The surface that this nanobody covered on the catalytic chain of ferredoxin-thioredoxin reductase combined a helical face bearing several valines with neighbouring loops of cysteine, aromatic and charged residues.

Target sequence: MTSENQNKKLEAMKNFAEQYAKRTDTYFCSEPSVTAVVIQGLAQHKEELGAPLCPCRYYEDKEAEVKNTFWNCPCVPMRERKECHCMLFITPDNEFAGEKQEISWEDLQGVK

Starting nanobody: EVQLVESGGGLVQAGGSLRLSCVASGITDSRYGLAWYRQPPGNERDWVATILDGGTYYADSVKGRFTVSRDNAKNTLYLQMNSLEPEDTATYYCWDLRERIWGQGTLVTVSS

This is the structural model for those sequences.
């Protein structure tokens, strides 16, 4: 039950990230484990908090931040400036940008 | 301005241990996601470990031997390296996911 719900959230976050990268002309990191870690973190927050709060920050009150929405992925900095603090959505001029806007299930599930 | 300073590197024999530190300064709240990367001599920078909100993640090559941890009160990221092997020889860098900045690096040399 818990792993099936986590798997559904992981699939949702994977699909979101792939579609959003394509829509915004951004790329995943050249090291796919970075992408996997961030998507796993988004899925965990979506399961625990009901929203994809950015996993790359510490929060004193996560429930308040979810209601605030600023750091819910895609966060305001990403929407406004293509500024992703997690290195999930990387502009092509960045040295860490890979060539892909997709991540395999093998790579995604290989991070624990 | 934001700065990351790594320390704790040195020469160690295979099988030994080292603990690296990365101190962040100049950030009002430096509780963001942090990572360790390493650059072996003559090679590109490789991901080692990342700490996110609620989770830690490791490259397969270091899993079980390295542990990343964080002291938010000191704005310090740690990398505990055990069972070191000669292929762990590299300059180790701290990376701040939000600021996209590197530290100066600390050299780890593992002799046979």
């Amino acid at each position: 039950m818990t792993s099936e719900n986590q798997n559904k959230k992981l699939e949702a976050m994977k699909n979101f990230a792939e579609q959003y990268a394509k829509r915004t002309d951004t790329y995943f990191c050249s090291e796919p484990s970075v992408t996997a870690v961030v998507i796993q973190g988004l899925a965990q927050h979506k399961e625990e908090l009901g929203a994809p709060l950015c996993p790359c920050r510490y929060y004193e009150d996560k429930e308040a931040e979810v209601k605030n929405t600023f750091w819910n992925c895609p966060c305001v900095p990403m929407r406004e400036r293509k500024e992703c603090h997690c290195m999930l959505f990387i502009t092509p001029d960045n040295e860490f940008a890979g060539e892909k806007q997709e991540i395999s299930w093998e790579d995604l599930q290989g991070v624990k | 301005e934001v700065q990351l300073v790594e320390s704790g590197g040195g020469l160690v024999q295979a099988g030994g241990s080292l603990r690296l530190s990365c101190v962040a300064s100049g950030i009002t709240d430096s509780r963001y996601g942090l990572a360790w990367y390493r650059q072996p001599p003559g090679n590109e920078r490789d991901w080692v470990a990342t700490i996110l909100d609620g989770g830690t993640y490791y490259a397969d090559s270091v899993k079980g031997r390295f542990t990343v941890s964080r002291d938010n009160a000191k704005n310090t990221l740690y990398l505990q390296m055990n069972s070191l092997e000669p292929e762990d020889t590299a300059t180790y860098y701290c990376w701040d996911l939000r600021e996209r900045i590197w530290g100066q690096g600390t050299l780890v040399t593992v002799s046979s």

All structures and changes in binding described here were predicted, and none was measured. Residues are numbered sequentially along each chain, without an antibody numbering scheme. Swaps always refer to the nanobody, and each design was built on and compared with the best so far, called the reference, initially the starting nanobody.

The first design combined Leu52Phe, Gly54Asp and Leu97Pro, and was predicted to diminish binding sharply. Leu52 in CDR2 had rested on the target's Val37, Pro55 and Cys56, Gly54 had grazed its Gln44, and Leu97 in CDR3 had lain against its Cys56 and Cys86. The variant could not be placed reliably, and no single swap could be blamed.

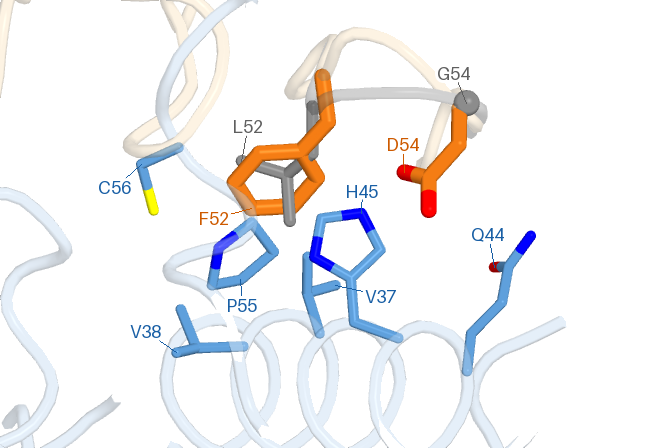
Leu52Phe and Gly54Asp on the earlier pose near target Val37, Gln44, Pro55 and Cys56, with old side chains gray, new ones orange and target residues blue. Dashes in these pictures mark polar contacts in a single prediction; the description keeps to bonds found in a majority of the models.

Trp95Tyr, in CDR3, was expected to hurt. The tryptophan had packed against the target's Met87 and Phe96, whereas tyrosine yielded no dependable model of the complex. Its hydroxyl may have been unwelcome against these nonpolar side chains.

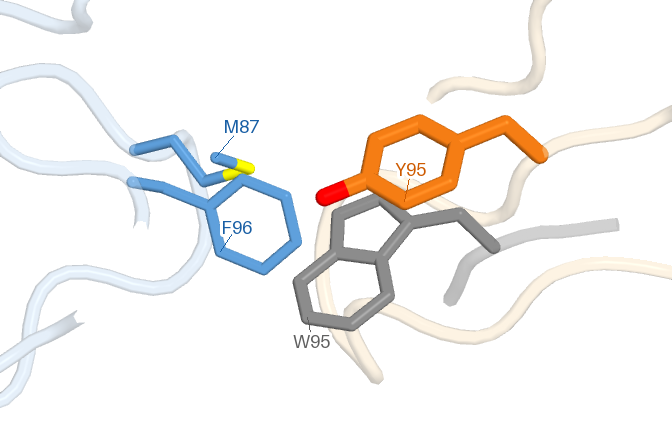
Trp95Tyr beside target Met87 and Phe96.

Together, Leu52Met, Arg98Asn and Arg100Val were predicted to diminish binding greatly. In CDR3, Arg98 had sat near the like-charged target Arg57, and Arg100 had hydrogen-bonded to the backbone of target Cys84. The pose became uncertain, and any relief of repulsion was perhaps outweighed by losing that bond or altering Leu52's packing.

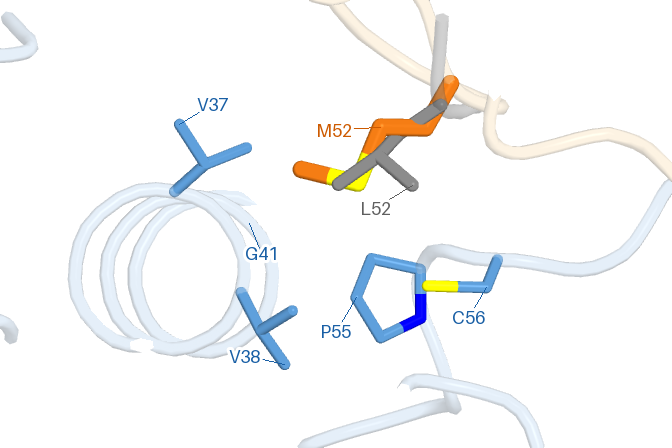
Leu52Met near target Val37, Pro55 and Cys56.

Thr50Val, in CDR2, was expected to hurt badly. Threonine had only brushed the target's Val37, yet replacing its hydroxyl with a methyl left no trustworthy pose. So light a contact did not explain the result.

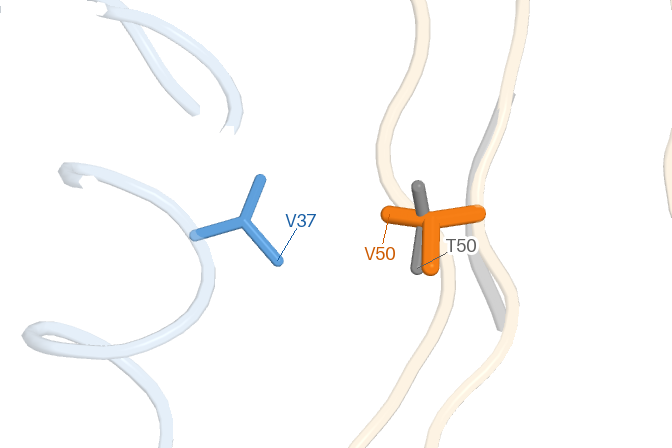
Thr50Val on the earlier pose, beside target Val37.

Asp53Asn, also in CDR2, was predicted to diminish binding. The aspartate had packed on and hydrogen-bonded to the target's His45, formed a salt bridge with its Lys62, and made a backbone hydrogen bond with its Pro55. Asparagine, similar in shape but neutral, gave no convincing complex, suggesting that the charge mattered.

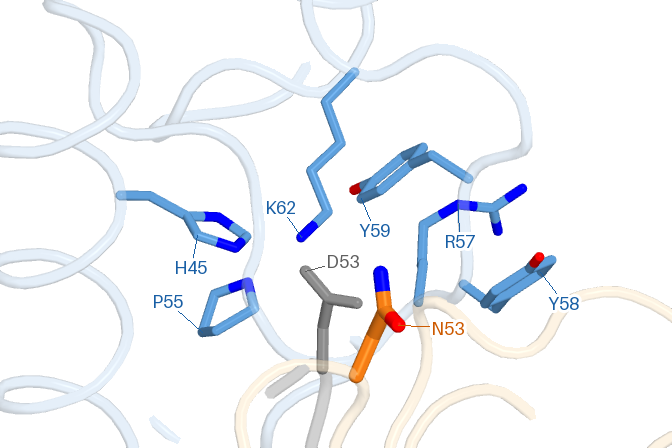
Asp53Asn on the earlier pose, near target His45, Pro55 and Lys62.

A design with Gly33Asn, Leu52Lys and Gly54Ser was expected to hurt severely. Gly33 in CDR1 had shared a backbone hydrogen bond with target Cys56, and the variant's placement was unresolved. Adding side chains at two glycines could have caused crowding, while lysine would have brought charge into Leu52's nonpolar niche.

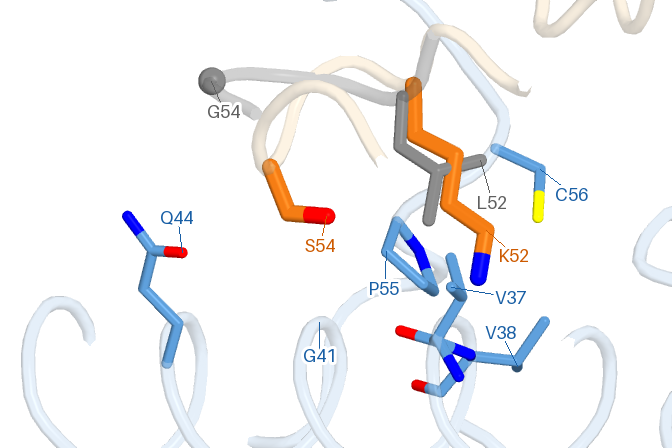
Leu52Lys and Gly54Ser on the earlier pose, near target Val37, Gln44, Pro55 and Cys56.

Leu52Phe alone was predicted to diminish binding. No reliable pose emerged, and the rigid ring probably fitted less well than leucine among the target's Val37, Pro55 and Cys56. The loss was smaller than in the first design, hinting that the accompanying swaps there had done further harm.

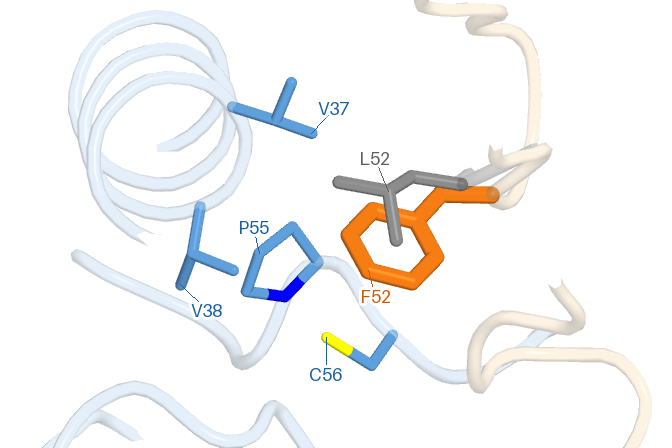
Leu52Phe on the earlier pose, among target Val37, Val38, Pro55 and Cys56.

The combination of Gly54Tyr, Trp95Ser and Arg100Gln was expected to hurt. Serine could hardly replace tryptophan's broad contact with target Met87 and Phe96, and glutamine might not reach the Cys84 backbone as arginine had. With the complex ill-defined, both explanations remained tentative.

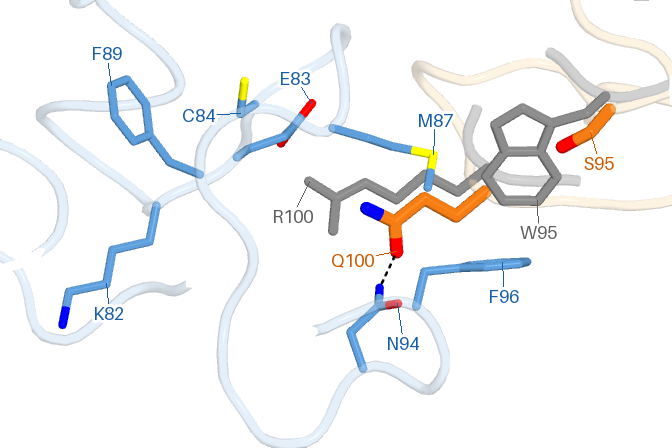
Arg100Gln and Trp95Ser near target Cys84, Met87, Asn94 and Phe96.

Gly33Ser, Leu52Phe and Arg100Leu were predicted to diminish binding steeply. Again there was no firm pose. Besides the phenylalanine already tested alone, this design added bulk where Gly33 had met the target's Cys56 and removed the side chain that had bonded to its Cys84.

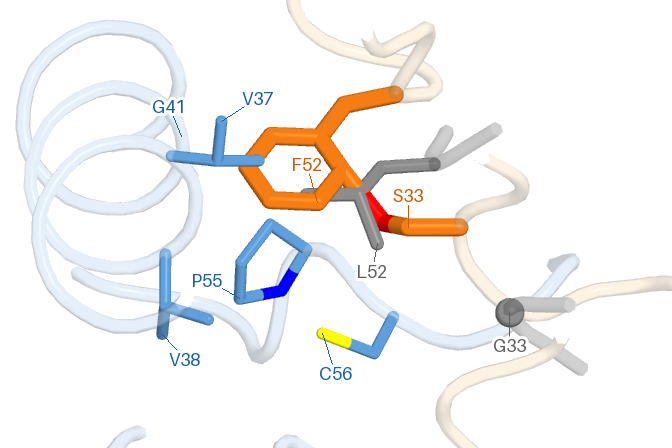
Leu52Phe and Gly33Ser near target Val37, Pro55 and Cys56.

Asp53Leu was expected to hurt a great deal, and it left the docking uncertain. Leucine could offer neither a salt bridge to target Lys62 nor a side-chain hydrogen bond to target His45, which may explain why it fared worse than asparagine.

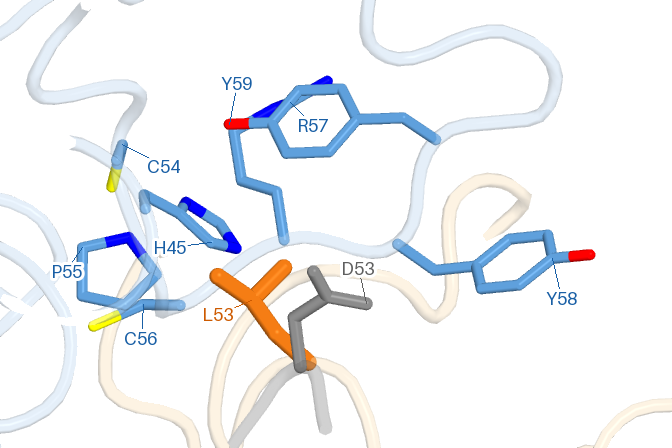
Asp53Leu on the earlier pose, near target His45, Pro55 and Tyr59.

Asp53Asn, Tyr57Phe and Arg100Glu together were predicted to leave binding about the same. The nanobody, however, adopted a different pose. Asn53 now lay on target Val34, and Glu100 just skimmed target Lys62. CDR2 position 57 had left the target's Val37 and Val111 for its Glu83, Cys84, His85 and Met87. The tie therefore said little about these swaps at the original site, and the starting nanobody remained the reference.

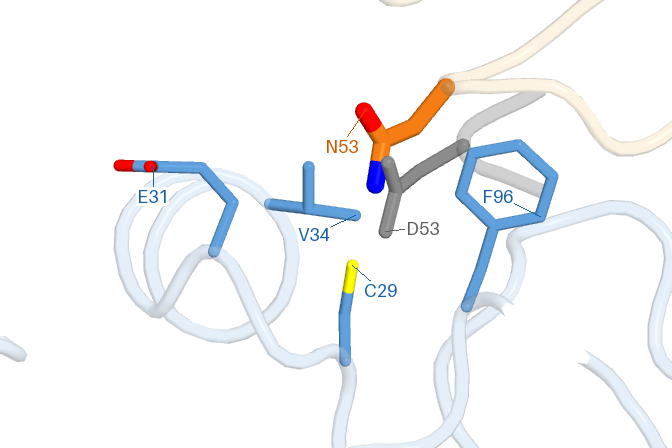
Asp53Asn with the old binder laid onto the new pose, near target Glu31, Val34 and Phe96.

Tyr57Met was expected to hurt. Tyrosine had covered the target's Val37 and Val111, and methionine produced no credible pose. A flexible chain may have been a poor substitute for a flat ring.

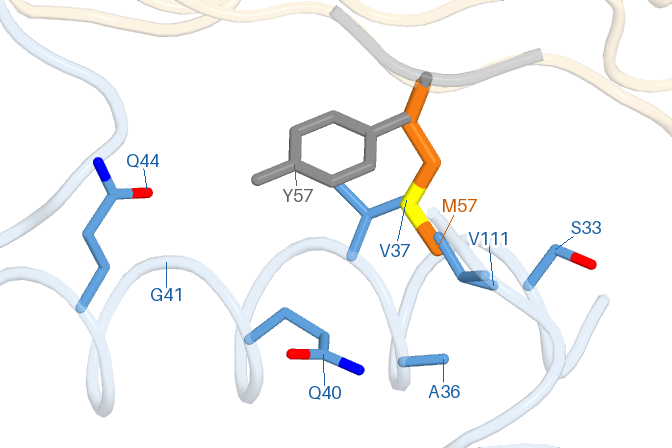
Tyr57Met on the earlier pose, near target Val37, Gln40, Gln44 and Val111.

Tyr57Ile was predicted to diminish binding too, with the placement again in doubt. Isoleucine is hydrophobic but short and branched, so contact with the two target valines apparently called for tyrosine's shape or reach as well.

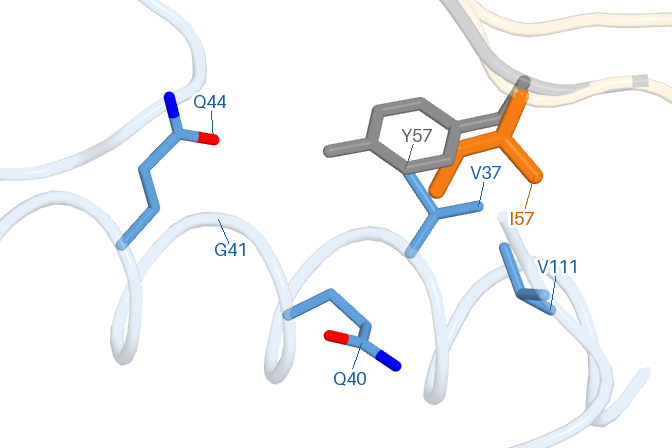
Tyr57Ile on the earlier pose, near target Val37, Gln44 and Val111.

Tyr32Met, in CDR1, was expected to help. Tyrosine had both packed on and hydrogen-bonded to target Arg57, and methionine kept only the packing. Elsewhere, the nanobody's framework residues Trp47 and Lys63 gained contacts with target Val111 and Lys112, respectively. The more pliable side chain may have let the nanobody settle better. This design became the reference.

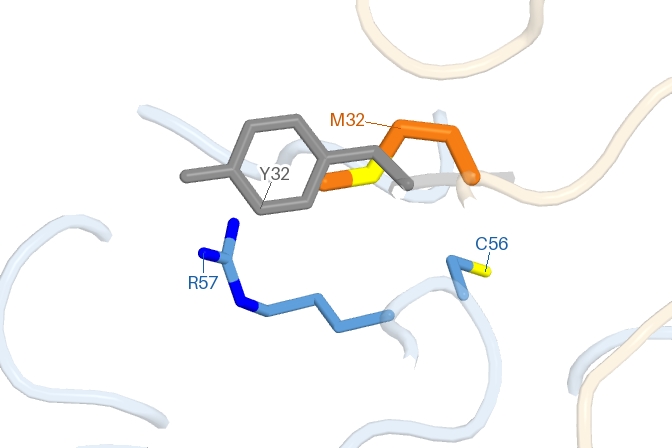
Tyr32Met beside target Cys56 and Arg57.

On that background, Asp53Ile was predicted to diminish binding drastically. The aspartate had still engaged the target's His45, Pro55 and Lys62, whereas isoleucine gave no secure pose. As with leucine, a nonpolar side chain seemed ill-suited to this polar spot.

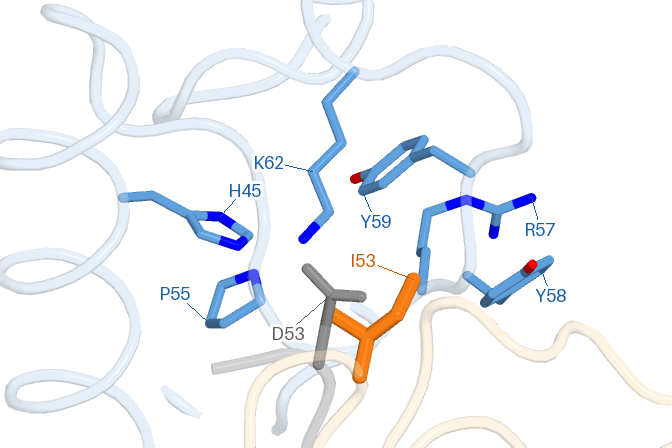
Asp53Ile on the earlier pose, near target His45, Pro55 and Lys62.

Arg31Trp, Gly54Pro and Leu97Phe were predicted to boost binding greatly. In the reference, Arg31 of CDR1 had no consistent target contact, and Gly54 and Leu97 made only glancing ones. Now Trp31 packed on the target's Cys56, Arg57 and His85, and Phe97 on its Val34 and Cys86. Pro54 nestled against target Gly41, Gln44, His45 and Pro55, with a backbone hydrogen bond to Gln44.

In CDR1, Asp29 also gained a salt bridge with target Arg57, while Ser30 and Met32 gained backbone hydrogen bonds with target Tyr58 and Cys56, respectively. Lys63 lost its contact with target Lys112. The rings plausibly filled loosely occupied space, and proline may have stiffened CDR2, but their separate contributions were unknown. All three swaps joined Met32 in the new reference.

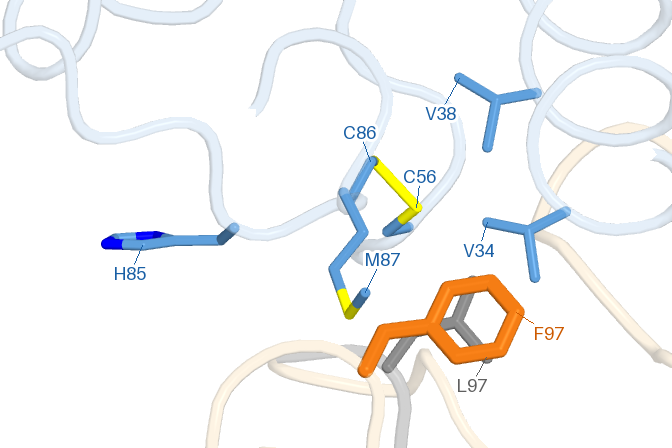
Leu97Phe near target Val34, Cys56, Cys86 and Met87.

Trp95Phe was expected to help. Like tryptophan, phenylalanine packed on the target's Met87 and Phe96. The nanobody's Tyr58, Lys63 and Arg100 gained hydrogen bonds to the backbones of target Val111, Gly110 and Cys84, respectively, although Asp53 lost its packing on target Pro55. A compact, wholly nonpolar ring seemed to suit this patch, which would fit the poor showing of tyrosine, though that was tested on an earlier reference. The swap was kept.

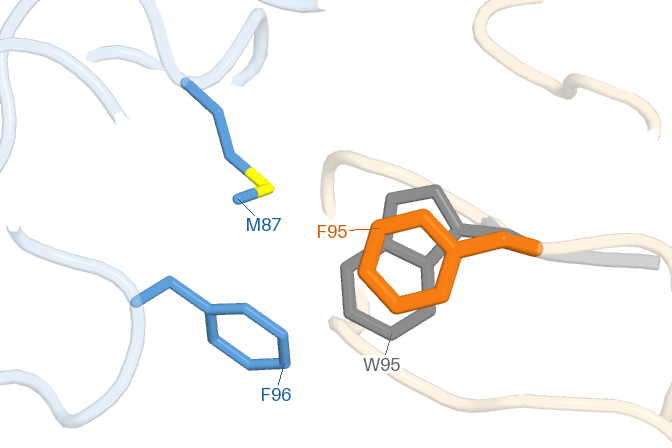
Trp95Phe beside target Met87 and Phe96.

This was the best design overall, carrying Arg31Trp, Tyr32Met, Gly54Pro, Trp95Phe and Leu97Phe. Its interface was modelled with confidence, and it was predicted to bind far better than the starting nanobody.

Final nanobody: EVQLVESGGGLVQAGGSLRLSCVASGITDSWMGLAWYRQPPGNERDWVATILDPGTYYADSVKGRFTVSRDNAKNTLYLQMNSLEPEDTATYYCFDFRERIWGQGTLVTVSS

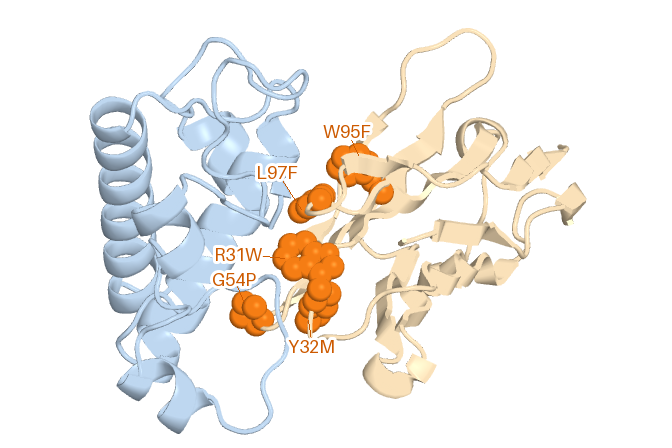
The final complex, with the target pale blue, the nanobody pale orange and the side chains that differ from the start as orange spheres.

For this target, the predictions favored closely fitted nonpolar side chains around a few polar anchors. The nanobody did best with Leu52 against the target's Val37, Pro55 and Cys56, Tyr57 over its Val37 and Val111, Met32 along its Arg57, and Phe95 on its Met87 and Phe96. Trp31, Pro54 and Phe97 were favored as a set. The clearest polar anchor was Asp53, facing target His45 and Lys62. Thr50 was also worth keeping, as were Gly33 and Arg100 with their bonds to the target backbone, although those two were changed only in combinations. In this pose, the predictions argued against a neutral or greasy residue at 53, valine at 50, phenylalanine at 52, methionine or isoleucine at 57, and a hydroxyl-bearing side chain at 95.